Designing a minibinder for translation initiation factor 1A

The target is translation initiation factor 1A, a protein that helps the ribosome begin protein synthesis. Its sequence, which may cover just one domain, is: MDNDNDENTIRVITPNKKSGEIYGIVEKMSGASRLIVMCEDGVTRNCRIPGKMKKRMWIREGDLVIVKPWEFQDEKGDIIYRYTKTQAAYLSRNHMLPEIIDVFNEKQ

The site spans several strands and a stretch of helix and loop near the end of the chain, mixing hydrophobic side chains with acidic ones. A 92-residue minibinder faces it with its second and third helices, and starts as: DEDDLGDGPWTAAQVRAGLARLDRAYHRRRRRLRPKGPKTLRIFDNLNRLIRFVMRMFRRADMSARRGKNNVRKYRRIMRALRARLMALPPD

Predicted complex (target, then binder):
């Protein structure tokens, strides 16, 4: 196969589209456990932050996240994952992000 | 070529002006279309928030960095996507 040895490479997590996961950009905190997230589908959602993530991570305006919209309240969702700035830049550089939310600087 | 807005040499000032024009165009369409109802208002409000967010991110972006051309190019692409969404806003 190619020289990149994809079978053994740990990959940056991406949204599971079959389960409805999508990219989003954090606009602001809505409260201690909530984020306002502008999602790639054009919907702004009030999202819950998992307790594990809230305790161990600082989520800021402009962070890239994965959102799982709620089935019967599409204006709400759950935060599945928060990317680091380096991870977001990697996804941006490799053209893996939807253009409308790709505000990330390309740096090395 | 209109379909190829190209990767020509845009400046940070041109991007800033383009984003300002998008913001004004949004408000003109919102005023003209007078959206009503919670679903339609949400569509309009969501686009407004995204335009304003992109403007804030552009102001914070390092356009003088060694790769400033790539950042300018990204915001051109974002503006194209935002314009497409603006033109797709429901008329009622």
């Amino acid at each position: 196969m190619d020289n990149d040895n994809d079978e053994n490479t740990i990959r940056v997590i991406t949204p599971n589209k079959k389960s409805g996961e999508i990219y989003g950009i954090v606009e602001k905190m809505s409260g201690a456990s909530r984020l306002i997230v502008m999602c790639e589908d054009g919907v702004t959602r009030n999202c819950r932050i998992p307790g594990k993530m809230k305790k161990r991570m600082w989520i800021r305006e402009g962070d890239l996240v994965i959102v799982k919209p709620w089935e019967f309240q599409d204006e709400k969702g759950d935060i599945i994952y928060r990317y680091t700035k380096t991870q977001a830049a990697y996804l941006s550089r490799n053209h893996m992000l939807p253009e409308i939310i790709d505000v990330f600087n390309e740096k090395q | 070529d209109e379909d190829d807005l190209g990767d020509g040499p845009w400046t940070a000032a041109q991007v800033r002006a383009g984003l300002a024009r998008l913001d004004r165009a949004y408000h003109r369409r919102r005023r003209r279309l007078r959206p009503k109802g919670p679903k339609t208002l949400r569509i309009f409000d969501n686009l407004n928030r995204l335009i304003r967010f992109v403007m804030r991110m552009f102001r914070r972006a390092d356009m003088s960095a060694r790769r400033g051309k790539n950042n300018v190019r990204k915001y051109r692409r974002i503006m194209r996507a935002l314009r497409a969404r603006l033109m797709a806003l429901p008329p009622d």

All the structures and outcomes here are computed, and none has been measured in an experiment. Each candidate makes a few swaps in the binder and is compared with the baseline, the best design so far.

What does N71Q+K74H+I78A do to the third helix? N71 hydrogen-bonds to the target's N105 and E106, K74 forms salt bridges with its D102 and E106, and I78 rests against its D102 and V103.

Prediction: A large loss, with no dependable binding pose. Giving up a positive charge and hydrophobic bulk together may be responsible, though the swaps cannot be separated.

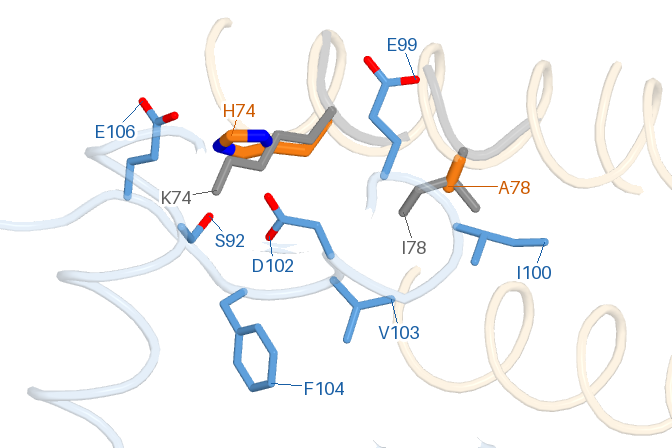
K74H+I78A overlaid on the earlier pose, with old side chains gray, new ones orange, and target residues, including D102, V103 and E106, blue. Only one of the repeated predictions is pictured each time, with dashes for its possible hydrogen bonds; the text goes by what most predictions agree on, which may be fewer bonds.

How about R32Q+L50F+R85K? R32, in the first helix, has no lasting contact. L50 in the second and R85 in the third both touch target I100, and R85 also hydrogen-bonds to the backbone of target E40.

Prediction: This candidate comes out ahead and becomes the baseline. F50 lies against target I25, E27 and M38, taking over the M38 contact from binder F53. K85 bonds to the backbone of target G42, and Q32 stays free. The ring plausibly covers the strands better, but its share of the gain is unknown.

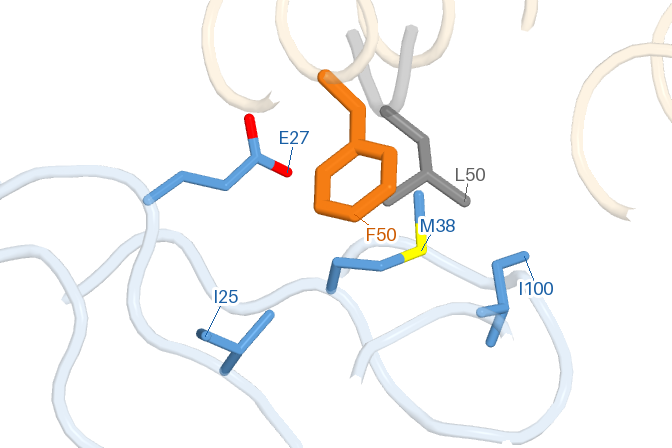
L50F with target I25, E27, M38 and I100.

Where does F53L+R66V+L89A land? F53, in the second helix, covers target I25, E27, E61 and G62. Neither R66 in the third helix nor L89 in a loop has a regular partner.

Prediction: Far behind. The binder cannot be placed reliably, so no contacts reveal which swap matters.

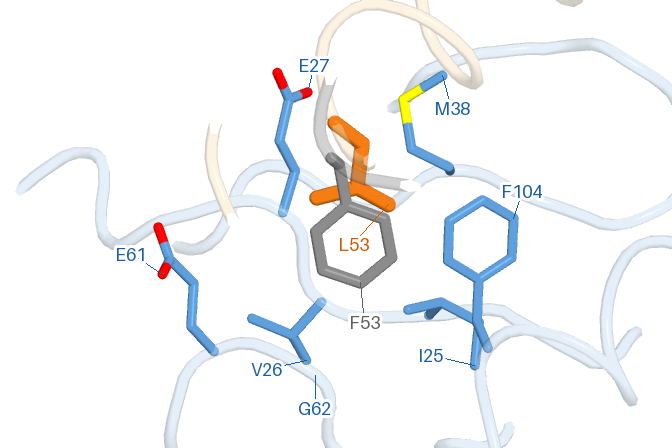
F53L with target I25, E27, E61 and G62.

And L47V+F53L? The same ring is replaced, along with a second-helix leucine that keeps no contact with the target.

Prediction: Another large loss, with an uncertain pose. Valine suits helices less well than leucine, so the fault need not lie at position 53.

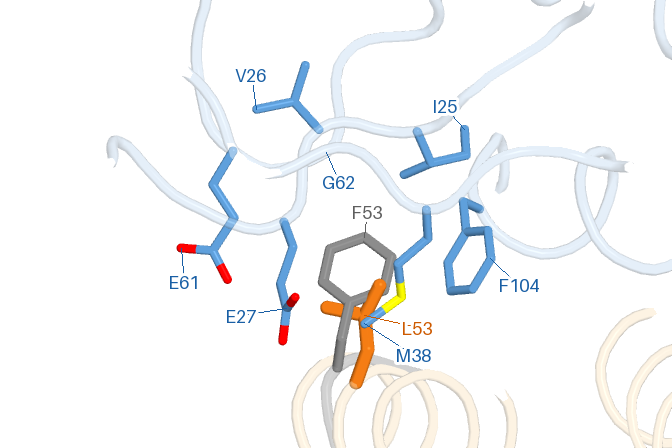
F53L beside target I25, M38 and G62.

What follows from M57Q+R66V+R83F? M57, in the second helix, touches target E61 and V103, while both third-helix arginines lack steady partners.

Prediction: The candidate falls far behind. Q57 keeps only target V103, V66 meets target N105, and F83 stays free. Binder F50 trades target I25 and E27 for G42, I100 and I101, and binder K85 loses its hydrogen bond. Polar glutamine may suit this spot less well than methionine, but the cause is unclear.

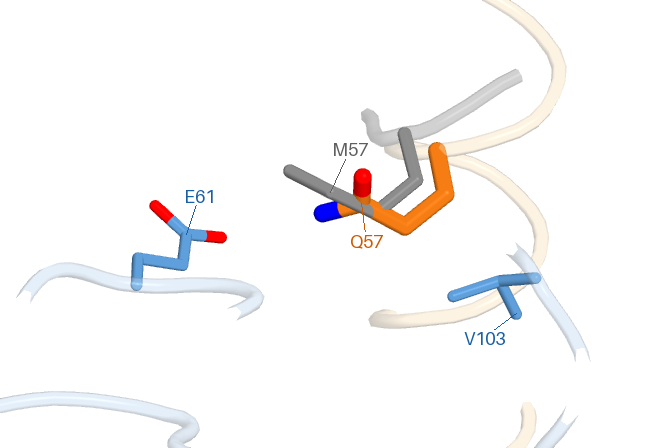
M57Q with target E61 and V103.

What if the pair is F53L+M57Q? These residues sit a helical turn apart, sharing target E61 and reaching its I25 and V103 respectively.

Prediction: A large loss, and no trustworthy pose. Altering both neighbors at once may loosen the helix's hydrophobic face.

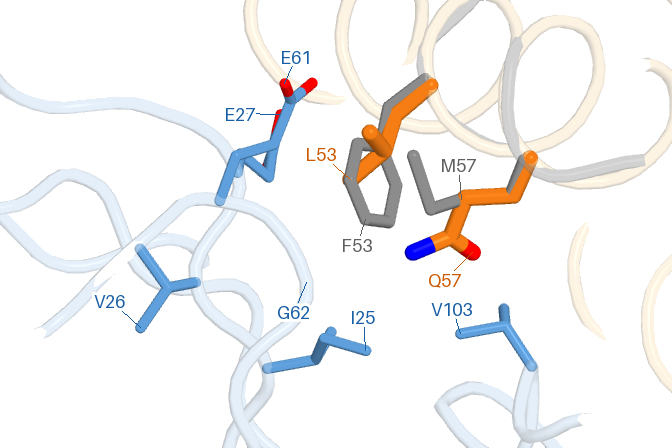
F53L+M57Q overlaid on the earlier pose, near target I25, E61 and V103.

How does F53M+N70R+I78V fare? F53 lies over target I25 and G62. In the third helix, N70 hydrogen-bonds to target E106, and I78 touches target D102 and V103.

Prediction: It trails by a wide margin, without a clear way to dock. Packing changes on both helices, which may be more than the interface tolerates.

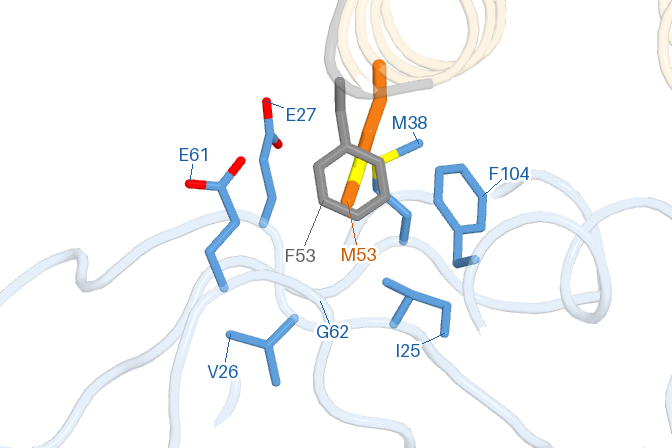
F53M with target I25, E27, E61 and G62.

What about M57R+K74E+Y75F? M57 touches target E61 and V103, K74 pairs with target E106, and third-helix Y75 leans on target V103 and bonds to its backbone.

Prediction: The loss is large and the pose unresolved. Glutamate near target D102 and E106 probably brings repulsion, and phenylalanine lacks tyrosine's hydrogen-bonding hydroxyl.

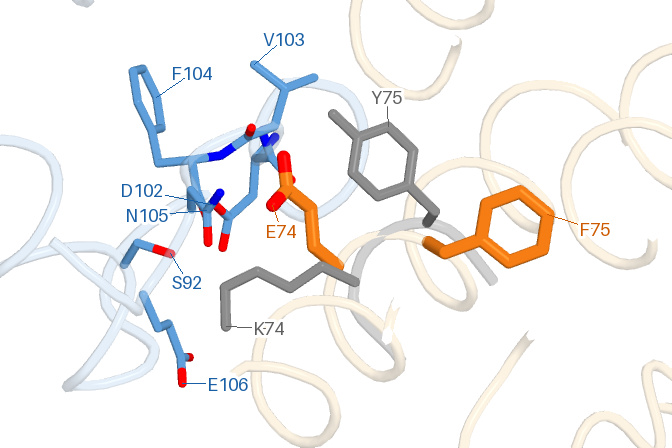
K74E+Y75F overlaid on the earlier pose, near target D102, V103 and E106.

What happens with F53L+A61G? F53 covers target I25, E27, E61 and G62, while A61, in the loop after the second helix, only grazes target N105.

Prediction: A gain, and both swaps join the baseline. The binder shifts, setting L53 against target I25, M38, E61 and G62, and binder R49 against target E27, M38 and T44. G61 has no lasting contact. Since F53L loses in other company, glycine may let the loop adjust to suit leucine, although A61G is never tried alone.

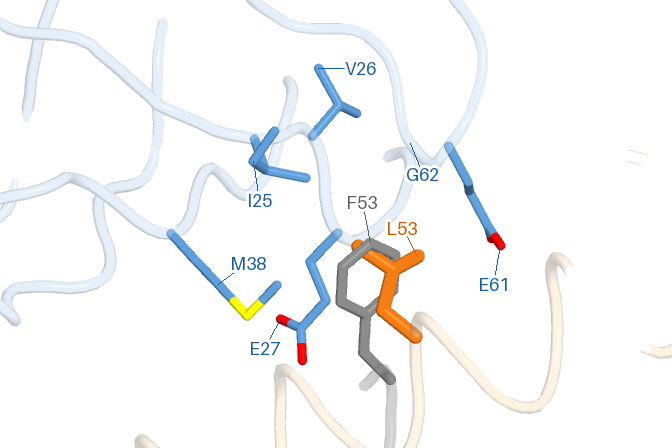
F53L with target I25, M38, E61 and G62.

Where does N46K+F50D+R60E leave the second helix? N46 hydrogen-bonds to target G42 and T44, F50 now sits on target M38, I100 and I101, and binder R60 forms a salt bridge with target E61.

Prediction: Far behind, with no convincing pose. One new acid would face a hydrophobic patch and the other a like charge, both likely penalties.

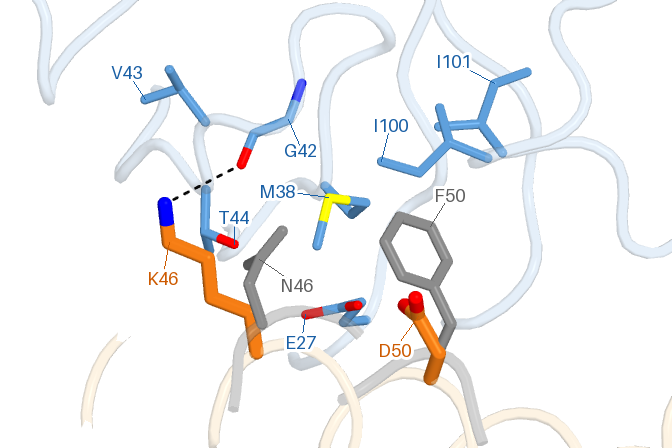
N46K+F50D with target M38, G42, T44, I100 and I101.

What do two glutamines, F50Q+R67Q, bring? F50 occupies that hydrophobic patch, while third-helix R67 bonds to the backbone of target F104 and pairs with target E106.

Prediction: A large loss. Q50 touches only target M38, and Q67 keeps the backbone bond but exchanges the salt bridge for a hydrogen bond. Uncovering the target's isoleucines and removing the charge could both contribute.

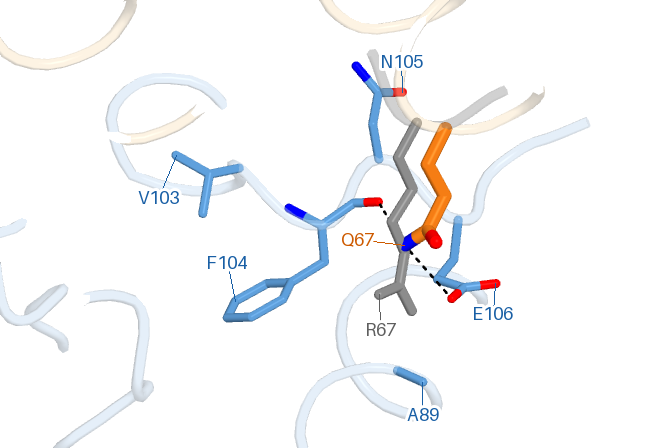
R67Q with target F104, N105 and E106.

How does V54K+N71H compare? V54 and N71 meet target V103 from the second and third helices, and N71 also bonds to its backbone.

Prediction: It comes out far behind, and its placement is uncertain. A lysine pressed against a hydrophobic valine is probably costly, and histidine may not reproduce asparagine's bond.

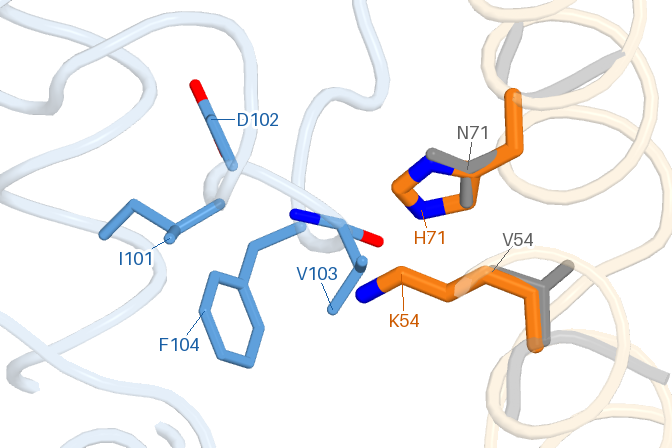
V54K+N71H overlaid on the earlier pose, around target V103.

What is the effect of R60L+N70E? Binder R60 holds target E61 by both charge and a backbone hydrogen bond, and N70 now bonds to the backbone of target N105 and K107.

Prediction: A large loss, leaving no reliable pose. Leucine can make neither of arginine's interactions, and the new glutamate may be repelled by target E106.

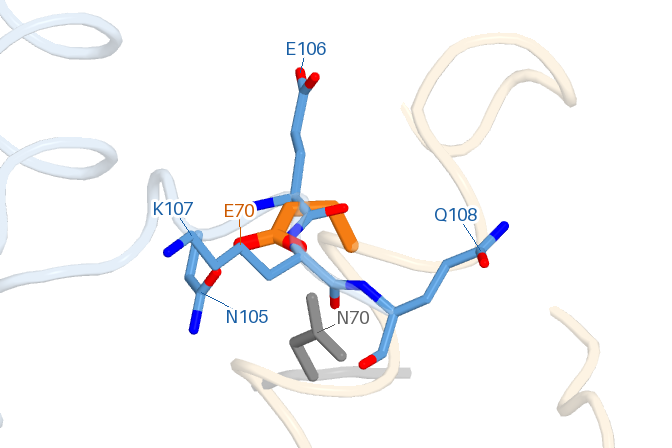
N70E overlaid on the earlier pose, near target N105, E106 and K107.

Which way does R49M+M57A+R77K go? Second-helix R49 lies along target E27, M38 and T44 and pairs with that glutamate. M57 touches target G62, and third-helix R77 pairs with target E99.

Prediction: It falls behind. M49 preserves the packing without the salt bridge, while A57 and K77 make no steady contact. This suggests that charge pairing adds something beyond shape, though the smaller residue at 57 may also count.

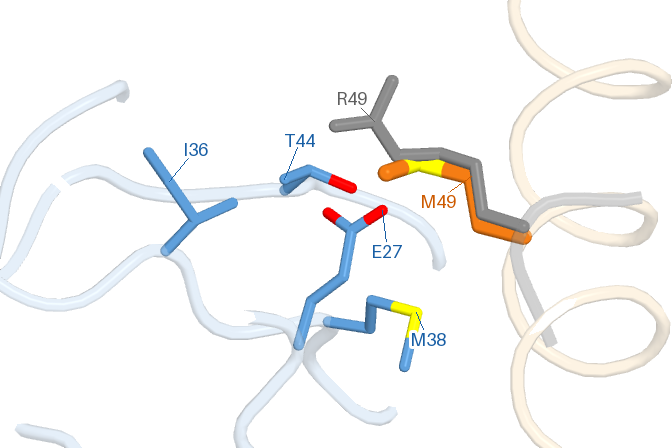
R49M with target E27, M38 and T44.

What comes of R49Y+L53P+R56T, all in the second helix? R49 pairs with target E27, and L53 sits among target I25, M38, E61 and G62. R56 links the backbone of target E27 to the charge of target E61.

Prediction: The result is a large loss. Y49 adds target I36, P53 touches only target I25 and E27, and T56 hydrogen-bonds to target E61. Both salt bridges disappear, and proline probably strains the helix.

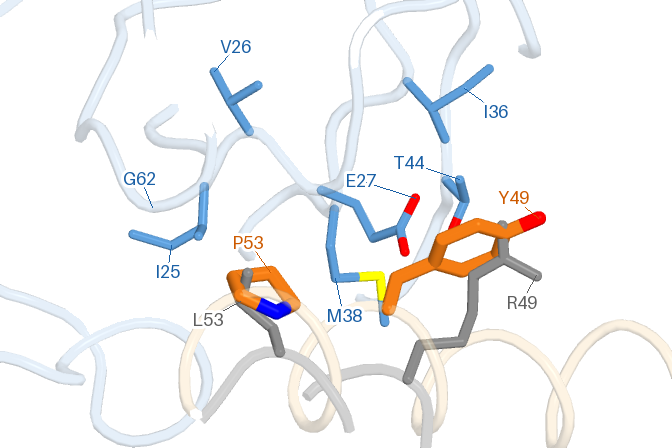
R49Y+L53P with target I25, E27, I36 and M38.

And R56L+K74R? R56 holds target E27 and E61, while K74 now bonds to the backbone of target E99 and D102.

Prediction: This candidate comes out behind. L56 loses touch with the target, whereas R74 stays against both its partners and keeps the bond to target D102. The missing arginine at 56 seems the likelier cause, though it is not isolated.

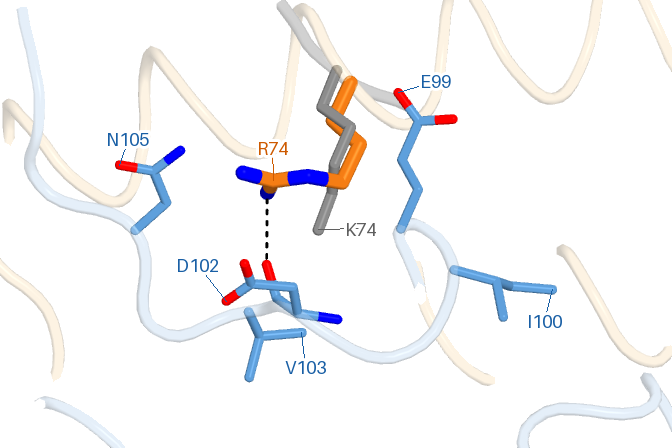
K74R with target E99 and D102.

What should we expect of L53S+N71W? L53 nestles against target I25 and M38, and N71 bonds to the backbone of target V103.

Prediction: A large loss, in a different pose. W71 spreads over target I25, E27, M38, I101 and V103, while S53 touches target M38 and bonds to the backbone of target G42. Tryptophan appears to claim part of leucine's patch without making up for the arrangement it replaces.

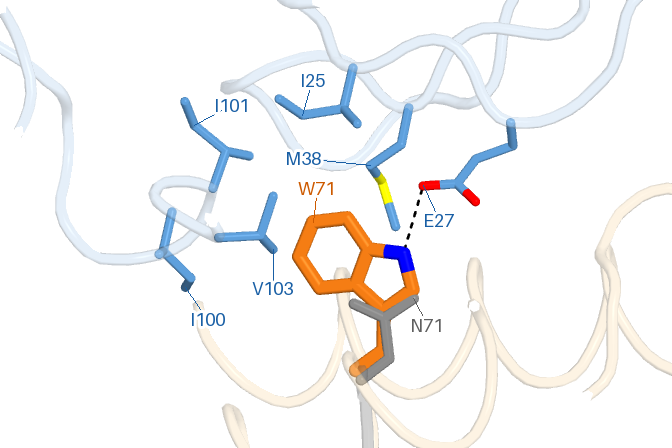
N71W with target I25, E27, M38 and V103, the old binder overlaid on the new pose.

How does L53F+R67L turn out? L53 touches target I25, M38, E61 and G62, and R67 holds the target's F104 backbone and E106 side chain.

Prediction: It lands behind the baseline. The pose shifts, F53 trades target M38 for E27, and L67 only brushes target N105. Binder R49 also loses its salt bridge. Several earlier contacts return with the ring, hinting that position 53 steers the pose, but removing R67 could equally explain the loss.

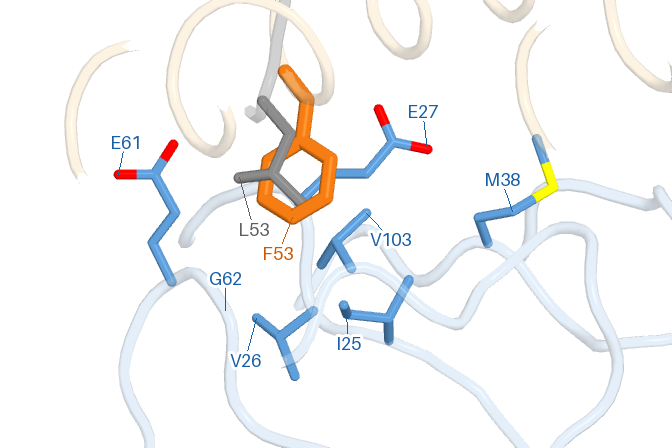
L53F with target I25, E27, M38 and E61.

The best design overall carries R32Q+L50F+F53L+A61G+R85K. It comes out far ahead of the start in the prediction, with a confidently modelled interface, and its sequence is: DEDDLGDGPWTAAQVRAGLARLDRAYHRRRRQLRPKGPKTLRIFDNLNRFIRLVMRMFRRGDMSARRGKNNVRKYRRIMRALRAKLMALPPD

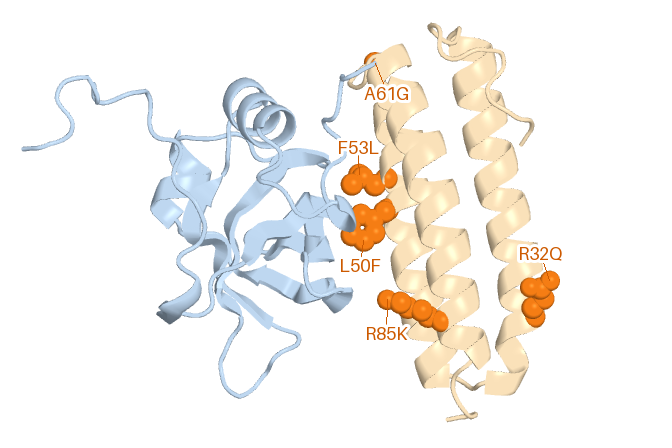
The whole final complex, with the target pale blue, the binder pale orange, and side chains that differ from the start as orange spheres.

So what does this target want from a binder? Because the swaps come in groups, the lesson for any one position is an inference. The predictions favor a hydrophobic center on the second helix: an aromatic ring at binder position 50 against target M38, I100 and I101, leucine at 53 against target I25 and M38, and valine at 54 against target V103. Leucine at 53 comes out ahead only alongside glycine at binder position 61, and every candidate replacing binder M57 falls behind.

Around that center, the predictions favor positive side chains facing the target's acids, with binder R49 at target E27, binder R56 and R60 at target E61, binder R67 at target E106, and binder R77 at target E99. They also favor keeping binder N46, N70, N71, K74 and Y75, which hydrogen-bond to the target's backbone, and binder I78, which rests against target I100. They argue against polar or charged residues in the hydrophobic center, acids facing acids, proline within the second helix, and trading a paired arginine for a neutral side chain.